# Reading a helical binder against TrmB, mutation by mutation

A tryptophan, with its broad aromatic ring, sits on a helix of the sugar-specific transcriptional regulator TrmB from Halolamina. It marks the site addressed here by a 64-residue minibinder with two helices.

Target sequence: MSMAHDPRGPSNIEPEVFEALWRLYRSGETDLLDGGVPTPRLARELGRTRKTVYGVLQRLEAQGVVTQVHGAAPENYRARLSWAPVALLNGGEER

Starting binder: SKNSPREDLASLKRVLPRVERRFEAAKEAEKHGGHESREEVEELAALIPHMRRLIRELKREIAA

Predicted structure:
């Protein structure tokens, strides 16, 4: 375990999902047309199931820190929803 | 969708107090015995220090 000094470190997945979303969104790894990061991409980044990550994202959304945005999938240009940190949209306004 | 680090910092500094207010409200509700309030308290307690760290990182980006 690389976190040698804290073997009882946080088991809460919410900060991990939020940080991954933050990094991927800021790096531009997002859907086209001002889209966000799709759930499957976050699941791959974290090594977690899509169902688990989606549930966490819904909780973060209820807390007002992430939201879904419209965009286009880069592989086929189809419209889809994806995730963005609220702080990185429209001056941090909630939807 | 691309904002400058200064814009991102300003936005996060607006969002964080809102999250902190939710945290305080959840703590007050927990005093009244709700399981869901305790879970929210634990989740926000873990998230808030992370958001503060991101603010510090953005400040370093701006200063660099």
């Amino acid at each position: 375990m690389s976190m040698a000094h804290d073997p009882r470190g946080p088991s809460n997945i919410e900060p991990e999902v939020f940080e991954a979303l933050w990094r991927l969104y800021r790096s531009g790894e997002t859907d086209l047309l001002d889209g966000g990061v799709p759930t499957p991409r976050l699941a791959r980044e974290l090594g977690r199931t899509r169902k688990t990550v989606y549930g966490v994202l819904q909780r973060l959304e209820a807390q007002g820190v992430v939201t879904q945005v419209h965009g286009a999938a880069p592989e086929n240009y189809r419209a889809r929803l994806s995730w963005a940190p609220v702080a990185l949209l429209n001056g941090g306004e909630e939807r | 969708s691309k904002n400058s680090p200064r814009e991102d910092l300003a936005s996060l500094k607006r969002v964080l107090p809102r999250v902190e207010r939710r945290f305080e409200a959840a703590k007050e509700a927990e005093k009244h015995g709700g399981h869901e309030s305790r879970e929210e308290v634990e989740e926000l307690a873990a998230l808030i220090p992370h958001m503060r760290r991101l603010i510090r990182e953005l400040k370093r980006e701006i200063a660099a």

Nothing here is tested at the bench: all structures and effects on binding are model predictions. Each design mutates the parent sequence, meaning the best binder so far, and is compared with it.

## 1. R18N and E40R

The binder's Arg18, on helix 1, forms a salt bridge with the target's Glu94, while Glu40, on helix 2, has no lasting contact. Do R18N and E40R leave binding intact?

Result: No, they impair predicted binding. Asn18 loses the bridge, and Arg40 only grazes the target's Gln63. The lost charge pair is a plausible cause, though the mutations are not separated.

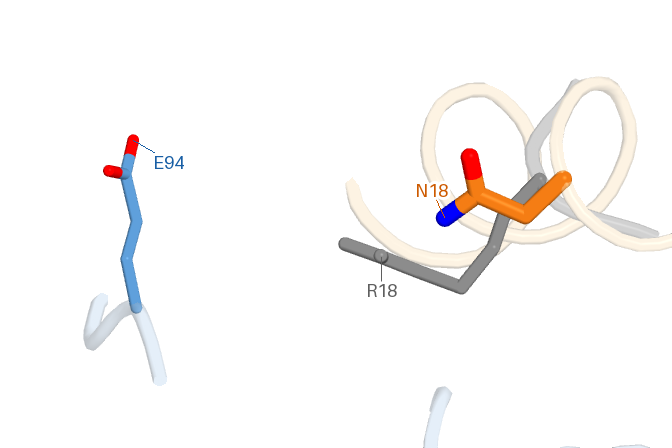
R18N beside target Glu94, with the old side chain gray, the new one orange and target residues blue. Each close-up shows one of several predicted models, with close polar atoms joined by dashes; some don't hold up in repeat predictions, and the text doesn't count them.

## 2. L12F and V15T

On binder helix 1, Leu12 rests against the target's Trp22 and Ala87, and Val15 against its Ala87 and Gly92. With L12F and V15T, does the design bind less or more avidly?

Result: Far less avidly, the model predicts. Phe12 keeps the same partners, but Thr15 loses Gly92, and the binder's Ser11 no longer nestles against Ala87. Extra bulk or a hydroxyl may disturb this snug nonpolar patch.

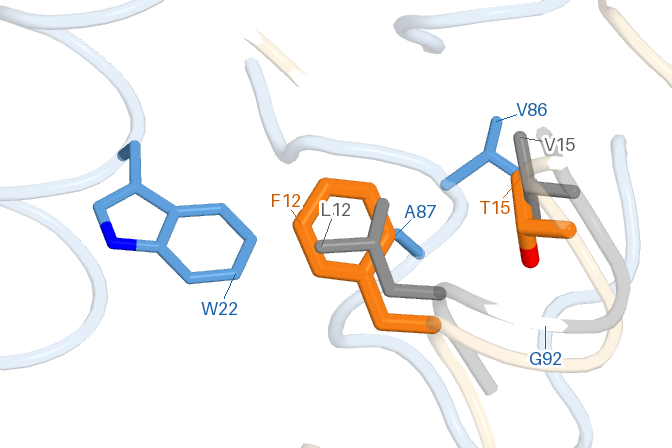
L12F and V15T with target Trp22, Val86, Ala87 and Gly92.

## 3. V15I

V15I alone adds a carbon to the binder valine that meets the target's Ala87 and Gly92. Would it bind better or worse than the parent sequence?

Result: Worse, by prediction. Ile15 keeps Ala87 and exchanges Gly92 for the target's Val86. Since the chemistry is still nonpolar, shape probably matters here.

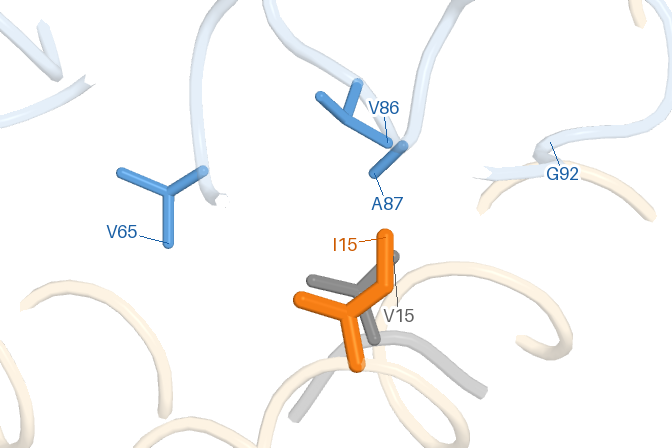
V15I with target Val65, Val86, Ala87 and Gly92.

## 4. R18D

R18D reverses the charge of the binder arginine paired with the target's Glu94. Does the design lose affinity?

Result: Yes, predicted affinity falls sharply. Asp18 finds no stable partner, and new hydrogen bonds elsewhere do not compensate. A short acidic side chain is probably ill suited to facing a glutamate.

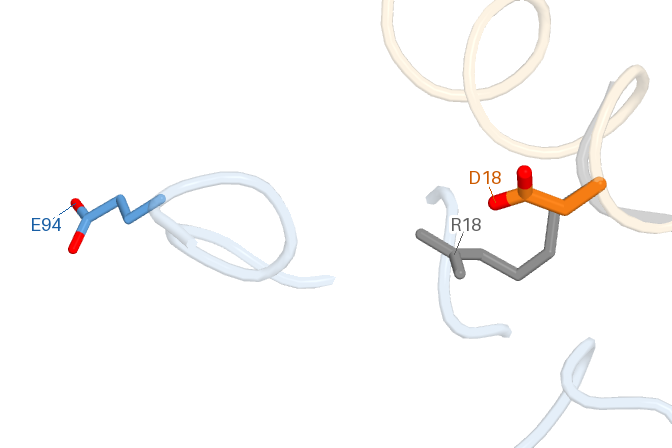
R18D beside target Glu94.

## 5. R18H and L47A

The binder's Arg18 pairs with the target's Glu94, and Leu47, on helix 2, lies against the target's Phe18, Leu60 and Val65. Do R18H and L47A leave binding intact?

Result: No, predicted binding is badly impaired, and the model cannot place the binder reliably. Alanine might leave a hydrophobic cavity, but losing the arginine could matter as much.

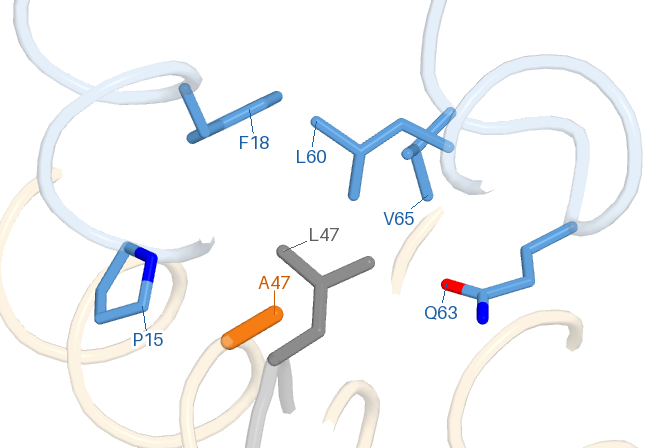
L47A with target Pro15, Phe18, Leu60, Gln63 and Val65.

## 6. R18Y and E39Q

R18Y puts an aromatic ring in place of the binder's bridge to target Glu94, and E39Q neutralizes a helix 2 residue with no regular partner. Is binding less or more avid?

Result: Far less avid in the prediction, with no trustworthy binding arrangement. Suspicion falls on position 18, as only that one had a contact to lose.

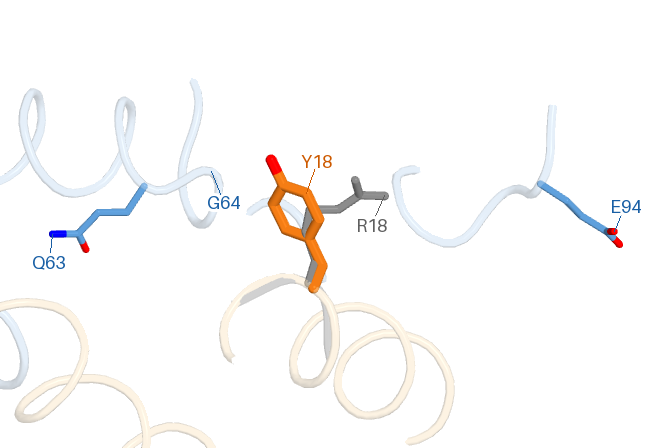
R18Y with target Gln63, Gly64 and Glu94.

## 7. R22S

The binder's Arg22, on helix 1, hydrogen-bonds to the backbone of target Ala62 and leans on Gln63. Would R22S bind better or worse?

Result: Worse, the model suggests. Ser22 holds no contact, apparently being too short. The binder's Glu43 also loses its hydrogen bond to Gln63, and its Met51 leaves the target's Phe18 and Val65, so the arginine may steady both helices.

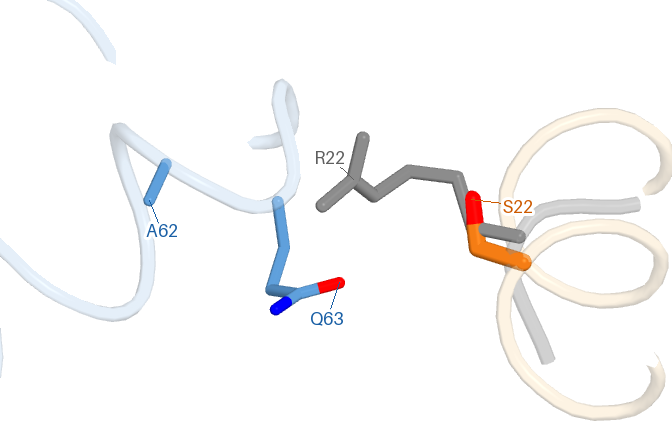
R22S with target Ala62 and Gln63.

## 8. D8E and S11H

On binder helix 1, Asp8 pairs with the target's Arg26 and touches Leu88. Ser11 hydrogen-bonds to the backbone of target Ala87 and fits against that residue and Gly91. Do D8E and S11H cost affinity?

Result: Yes, a large loss is predicted, and the binder's placement becomes uncertain. Histidine may not fit where serine approaches the backbone, although the longer acid could contribute.

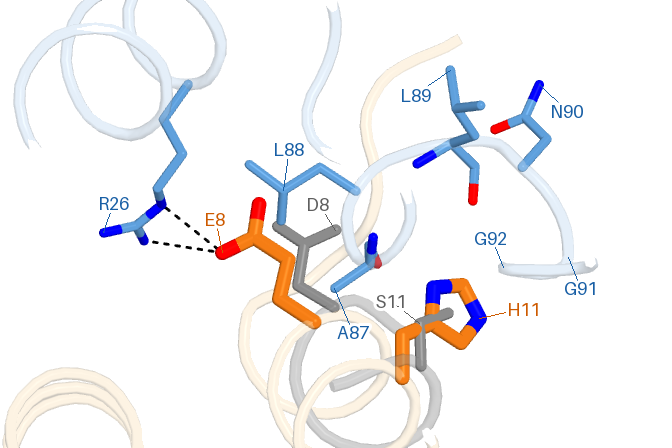
D8E and S11H with target Arg26 and the stretch from Ala87 to Gly92.

## 9. S1D and L44V

The binder's terminal Ser1 brushes the target's Tyr25, and Leu44, on helix 2, contacts its Gln63. Do S1D and L44V leave binding intact?

Result: No, modelled binding suffers greatly. Val44 still meets Gln63, while Asp1 grazes the target's Asp34. The binder's Arg22 trades Ala62 for the Gln63 backbone and Glu94. Repulsion between aspartates or valine's shorter reach might contribute, but neither clearly explains so large a drop.

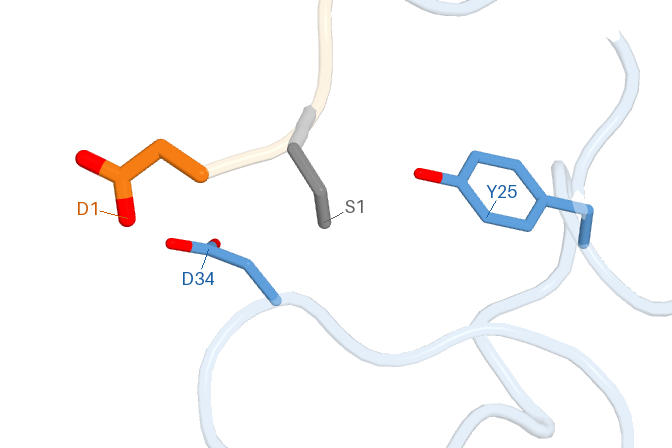
S1D with target Tyr25 and Asp34.

## 10. S37A and E43R

On binder helix 2, Ser37 has no lasting contact. Glu43 pairs with the target's Arg59 and hydrogen-bonds to Gln63, but also lies against its Glu14. With S37A and E43R, is binding less or more avid?

Result: More avid, by prediction, and this design becomes the parent sequence. Arg43 bridges to Glu14, though it now has a like charge nearby in Arg59. Ala37 touches nothing consistently. Pairing with Glu14 may be the better bargain, but alanine's preference for helices could also help.

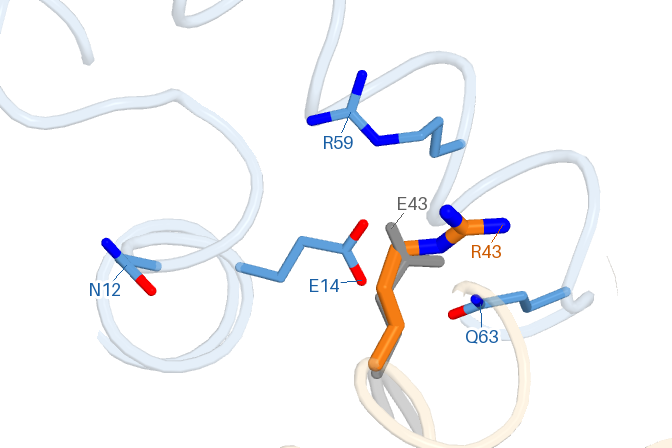
E43R with target Asn12, Glu14, Arg59 and Gln63.

## 11. R43G and L47M

The binder's Arg43 now pairs with target Glu14, and its Leu47 contacts target Phe18 and Leu60. Would a design with R43G and L47M bind better or worse?

Result: Far worse, as computed. Met47 keeps both partners and adds the target's Glu14 and Pro15, but Gly43 loses the salt bridge. Glycine also tends to loosen helices, which may outweigh the wider contact.

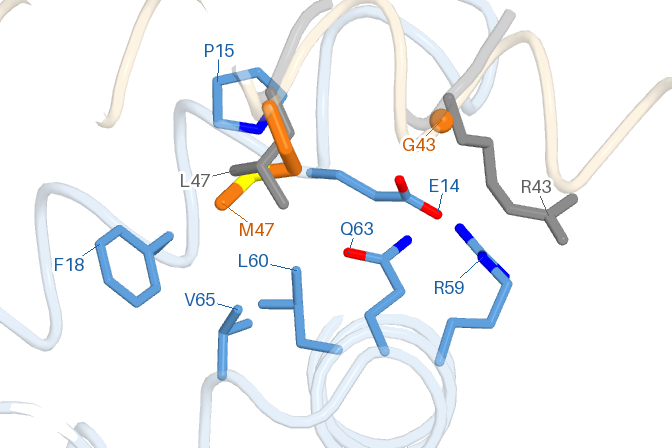
R43G and L47M with target Glu14, Pro15, Phe18, Arg59 and Leu60.

## 12. R18H and A46L

In this parent sequence, Arg18 hydrogen-bonds to the backbone of target Gly92, and Ala46, on helix 2, skims target Pro15. Do R18H and A46L cost affinity?

Result: Yes, predicted affinity drops steeply, and no reliable complex emerges. Histidine may lack arginine's reach, or leucine may crowd the proline.

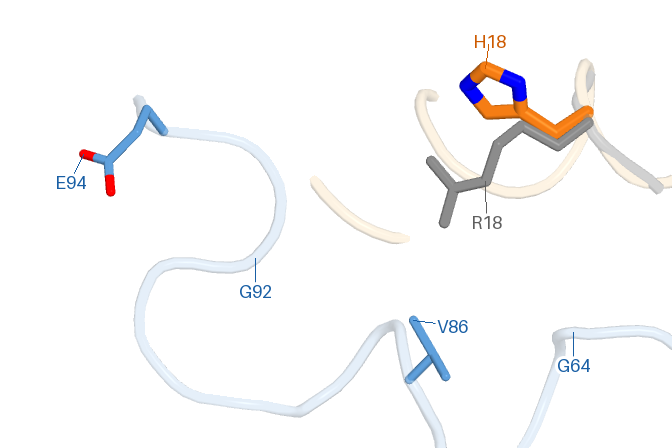
R18H with target Gly64, Val86, Gly92 and Glu94.

## 13. H50L

The binder's His50, on helix 2, touches the target's Pro15 and Glu19 and hydrogen-bonds to the latter. Does H50L leave binding intact?

Result: Yes, and it improves predicted binding, so it joins the parent sequence. Leu50 keeps both neighbors and adds the target's Phe18, which the binder's Met51 releases. Binder Glu57 gains a bridge to target Arg23, though binder Arg53 also nears that positive charge. Covering the aromatic ring seems worth more than the hydrogen bond.

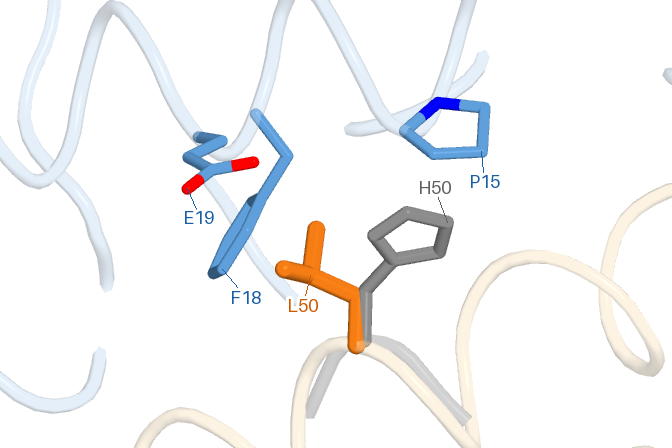
H50L with target Pro15, Phe18 and Glu19.

## 14. E30A and P49A

Neither the binder's Glu30, on helix 1, nor its Pro49, on helix 2, regularly touches the target. With E30A and P49A, is binding less or more avid?

Result: About equally avid in the model, and the parent sequence stays. Neither alanine gains a partner, which probably explains the indifference.

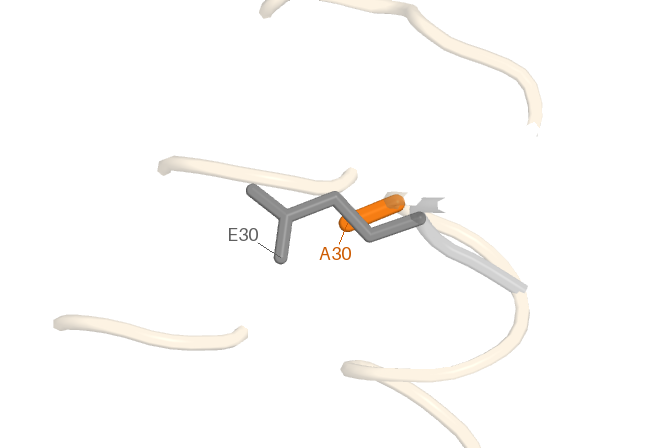
E30A, with no target residue close enough to draw.

## 15. N3L and L54W

Asn3, in the binder's opening loop, hydrogen-bonds to the backbone of target Leu88. Leu54, on helix 2, sits against the target's Phe18 and Trp22. Would N3L with L54W bind better or worse?

Result: Far worse by prediction, with the binder's position in doubt. Tryptophan may be too large beside those rings, and leucine's side chain cannot replace asparagine's hydrogen bond.

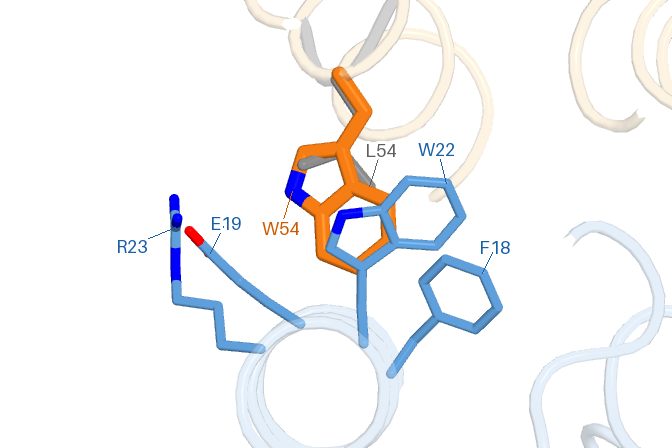
L54W, laid onto the earlier design's pose, with target Phe18, Glu19, Trp22 and Arg23.

## 16. N3Y and L50H

N3Y replaces the binder asparagine bonded to target Leu88, while L50H restores histidine where leucine covers target Pro15, Phe18 and Glu19. Does the design lose affinity?

Result: Yes, the predicted loss is large. Tyr3 merely brushes the target's Arg26. His50 regains its hydrogen bond to Glu19 but leaves Phe18, and the bridge from binder Glu57 to target Arg23 disappears. This agrees with design 13, and losing Asn3 may add to the cost.

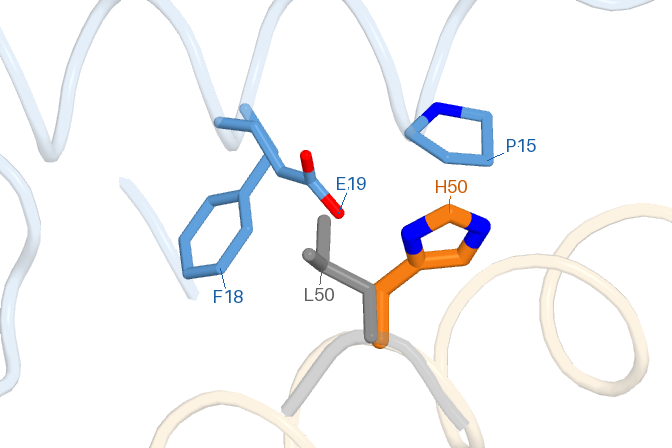
L50H with target Pro15, Phe18 and Glu19.

## 17. K2P and F23H

The binder's Lys2, in the opening loop, and Phe23, on helix 1, have no persistent target contacts. Do K2P and F23H leave binding intact?

Result: Yes, predicted binding is essentially untouched, and the parent sequence stays. Pro2 grazes the target's Tyr25, to which binder Ser1 gains a backbone hydrogen bond, while His23 remains unengaged. These peripheral contacts appear to count for little.

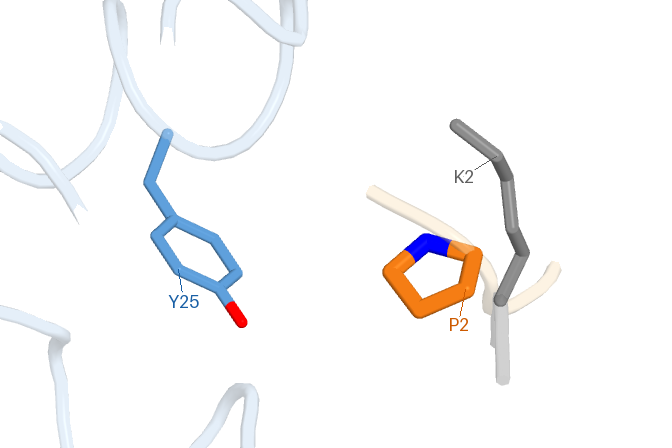
K2P beside target Tyr25.

## 18. P17A and I55V

The binder's Pro17, on helix 1, and Ile55, on helix 2, make no sustained contact with the target. With P17A and I55V, is binding less or more avid?

Result: More avid, the model predicts, and both mutations enter the parent sequence. Neither new residue engages the target. Binder Lys2 gains a bridge to target Asp34 and binder Met51 meets target Val65, while binder Asp8 and Ser11 lose target Arg26 and Gly91, respectively. Removing proline may regularize helix 1, but the contacts do not settle the cause.

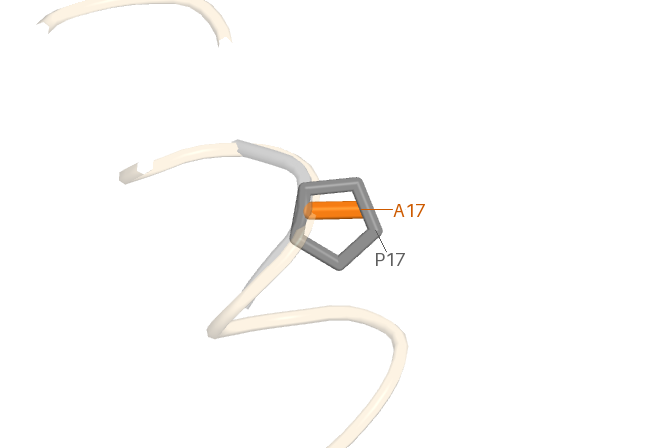
P17A, with no target residue close enough to draw.

## 19. V15W and R18L

The binder's Val15 rests on target Ala87, and its Arg18 now only skims target Val86 and Glu94. Would V15W with R18L bind better or worse?

Result: Far worse, as predicted by the model. Trp15 contacts Val86 and Ala87, and Leu18 has no stable partner. The binder's Arg22 loses target Ala62 and Gln63, and its Met51 loses target Val65. The large ring may push the binder out of place, though the arginine's removal could share the blame.

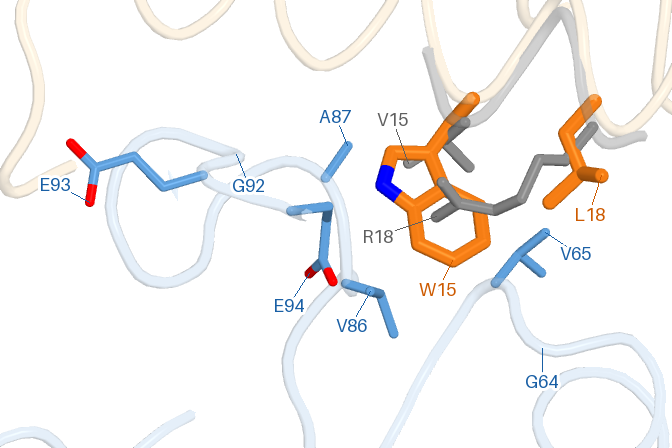
V15W and R18L with target Val65, Val86, Ala87, Gly92 and Glu94.

## What this target wants

Design 18 is the best overall, carrying P17A, S37A, E43R, H50L and I55V. It is predicted to bind far better than the start, with a confidently modelled interface.

Final binder: SKNSPREDLASLKRVLARVERRFEAAKEAEKHGGHEAREEVERLAALIPLMRRLVRELKREIAA

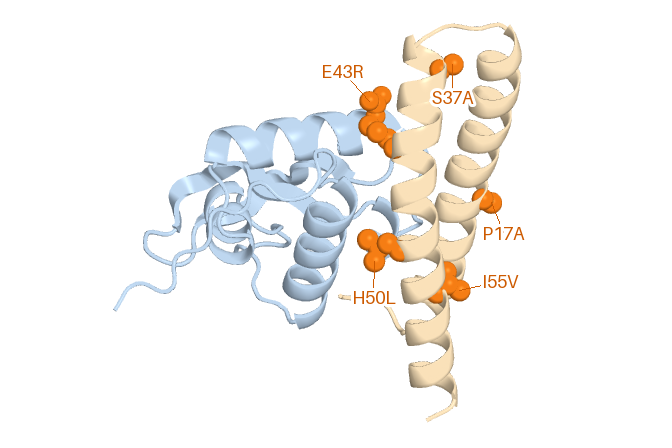
The final complex, with the target pale blue, the binder pale orange and side chains that differ from the start as orange spheres.

The predictions favor a core of medium-sized nonpolar side chains. The binder's Leu47, Leu50, Met51, Leu54 and Leu58 cover the target's Pro15, Phe18, Trp22, Leu60 and Val65, with the clearest evidence for leucine over histidine at 50. On helix 1, compact Ser11, Leu12 and Val15 surround target Ala87.

Around that core, they favor binder Arg22 reaching the backbone of target Ala62 and Gln63, Arg43 facing target Glu14, and Asn3 bonding to target Leu88. Binder Arg53, Glu57 and Glu61 pair with target Glu19, Arg23 and Arg26, respectively, though their worth is untested. Binder Arg18 is worth keeping: its final contacts are faint, yet every design replacing it fares worse.

The predictions argue against enlarging binder position 15, shortening Arg22 or placing an acid at 18. Less certainly, because those mutations come in pairs, they discourage bulky rings at 11, 12 and 54 and stripping the side chains at 43 and 47.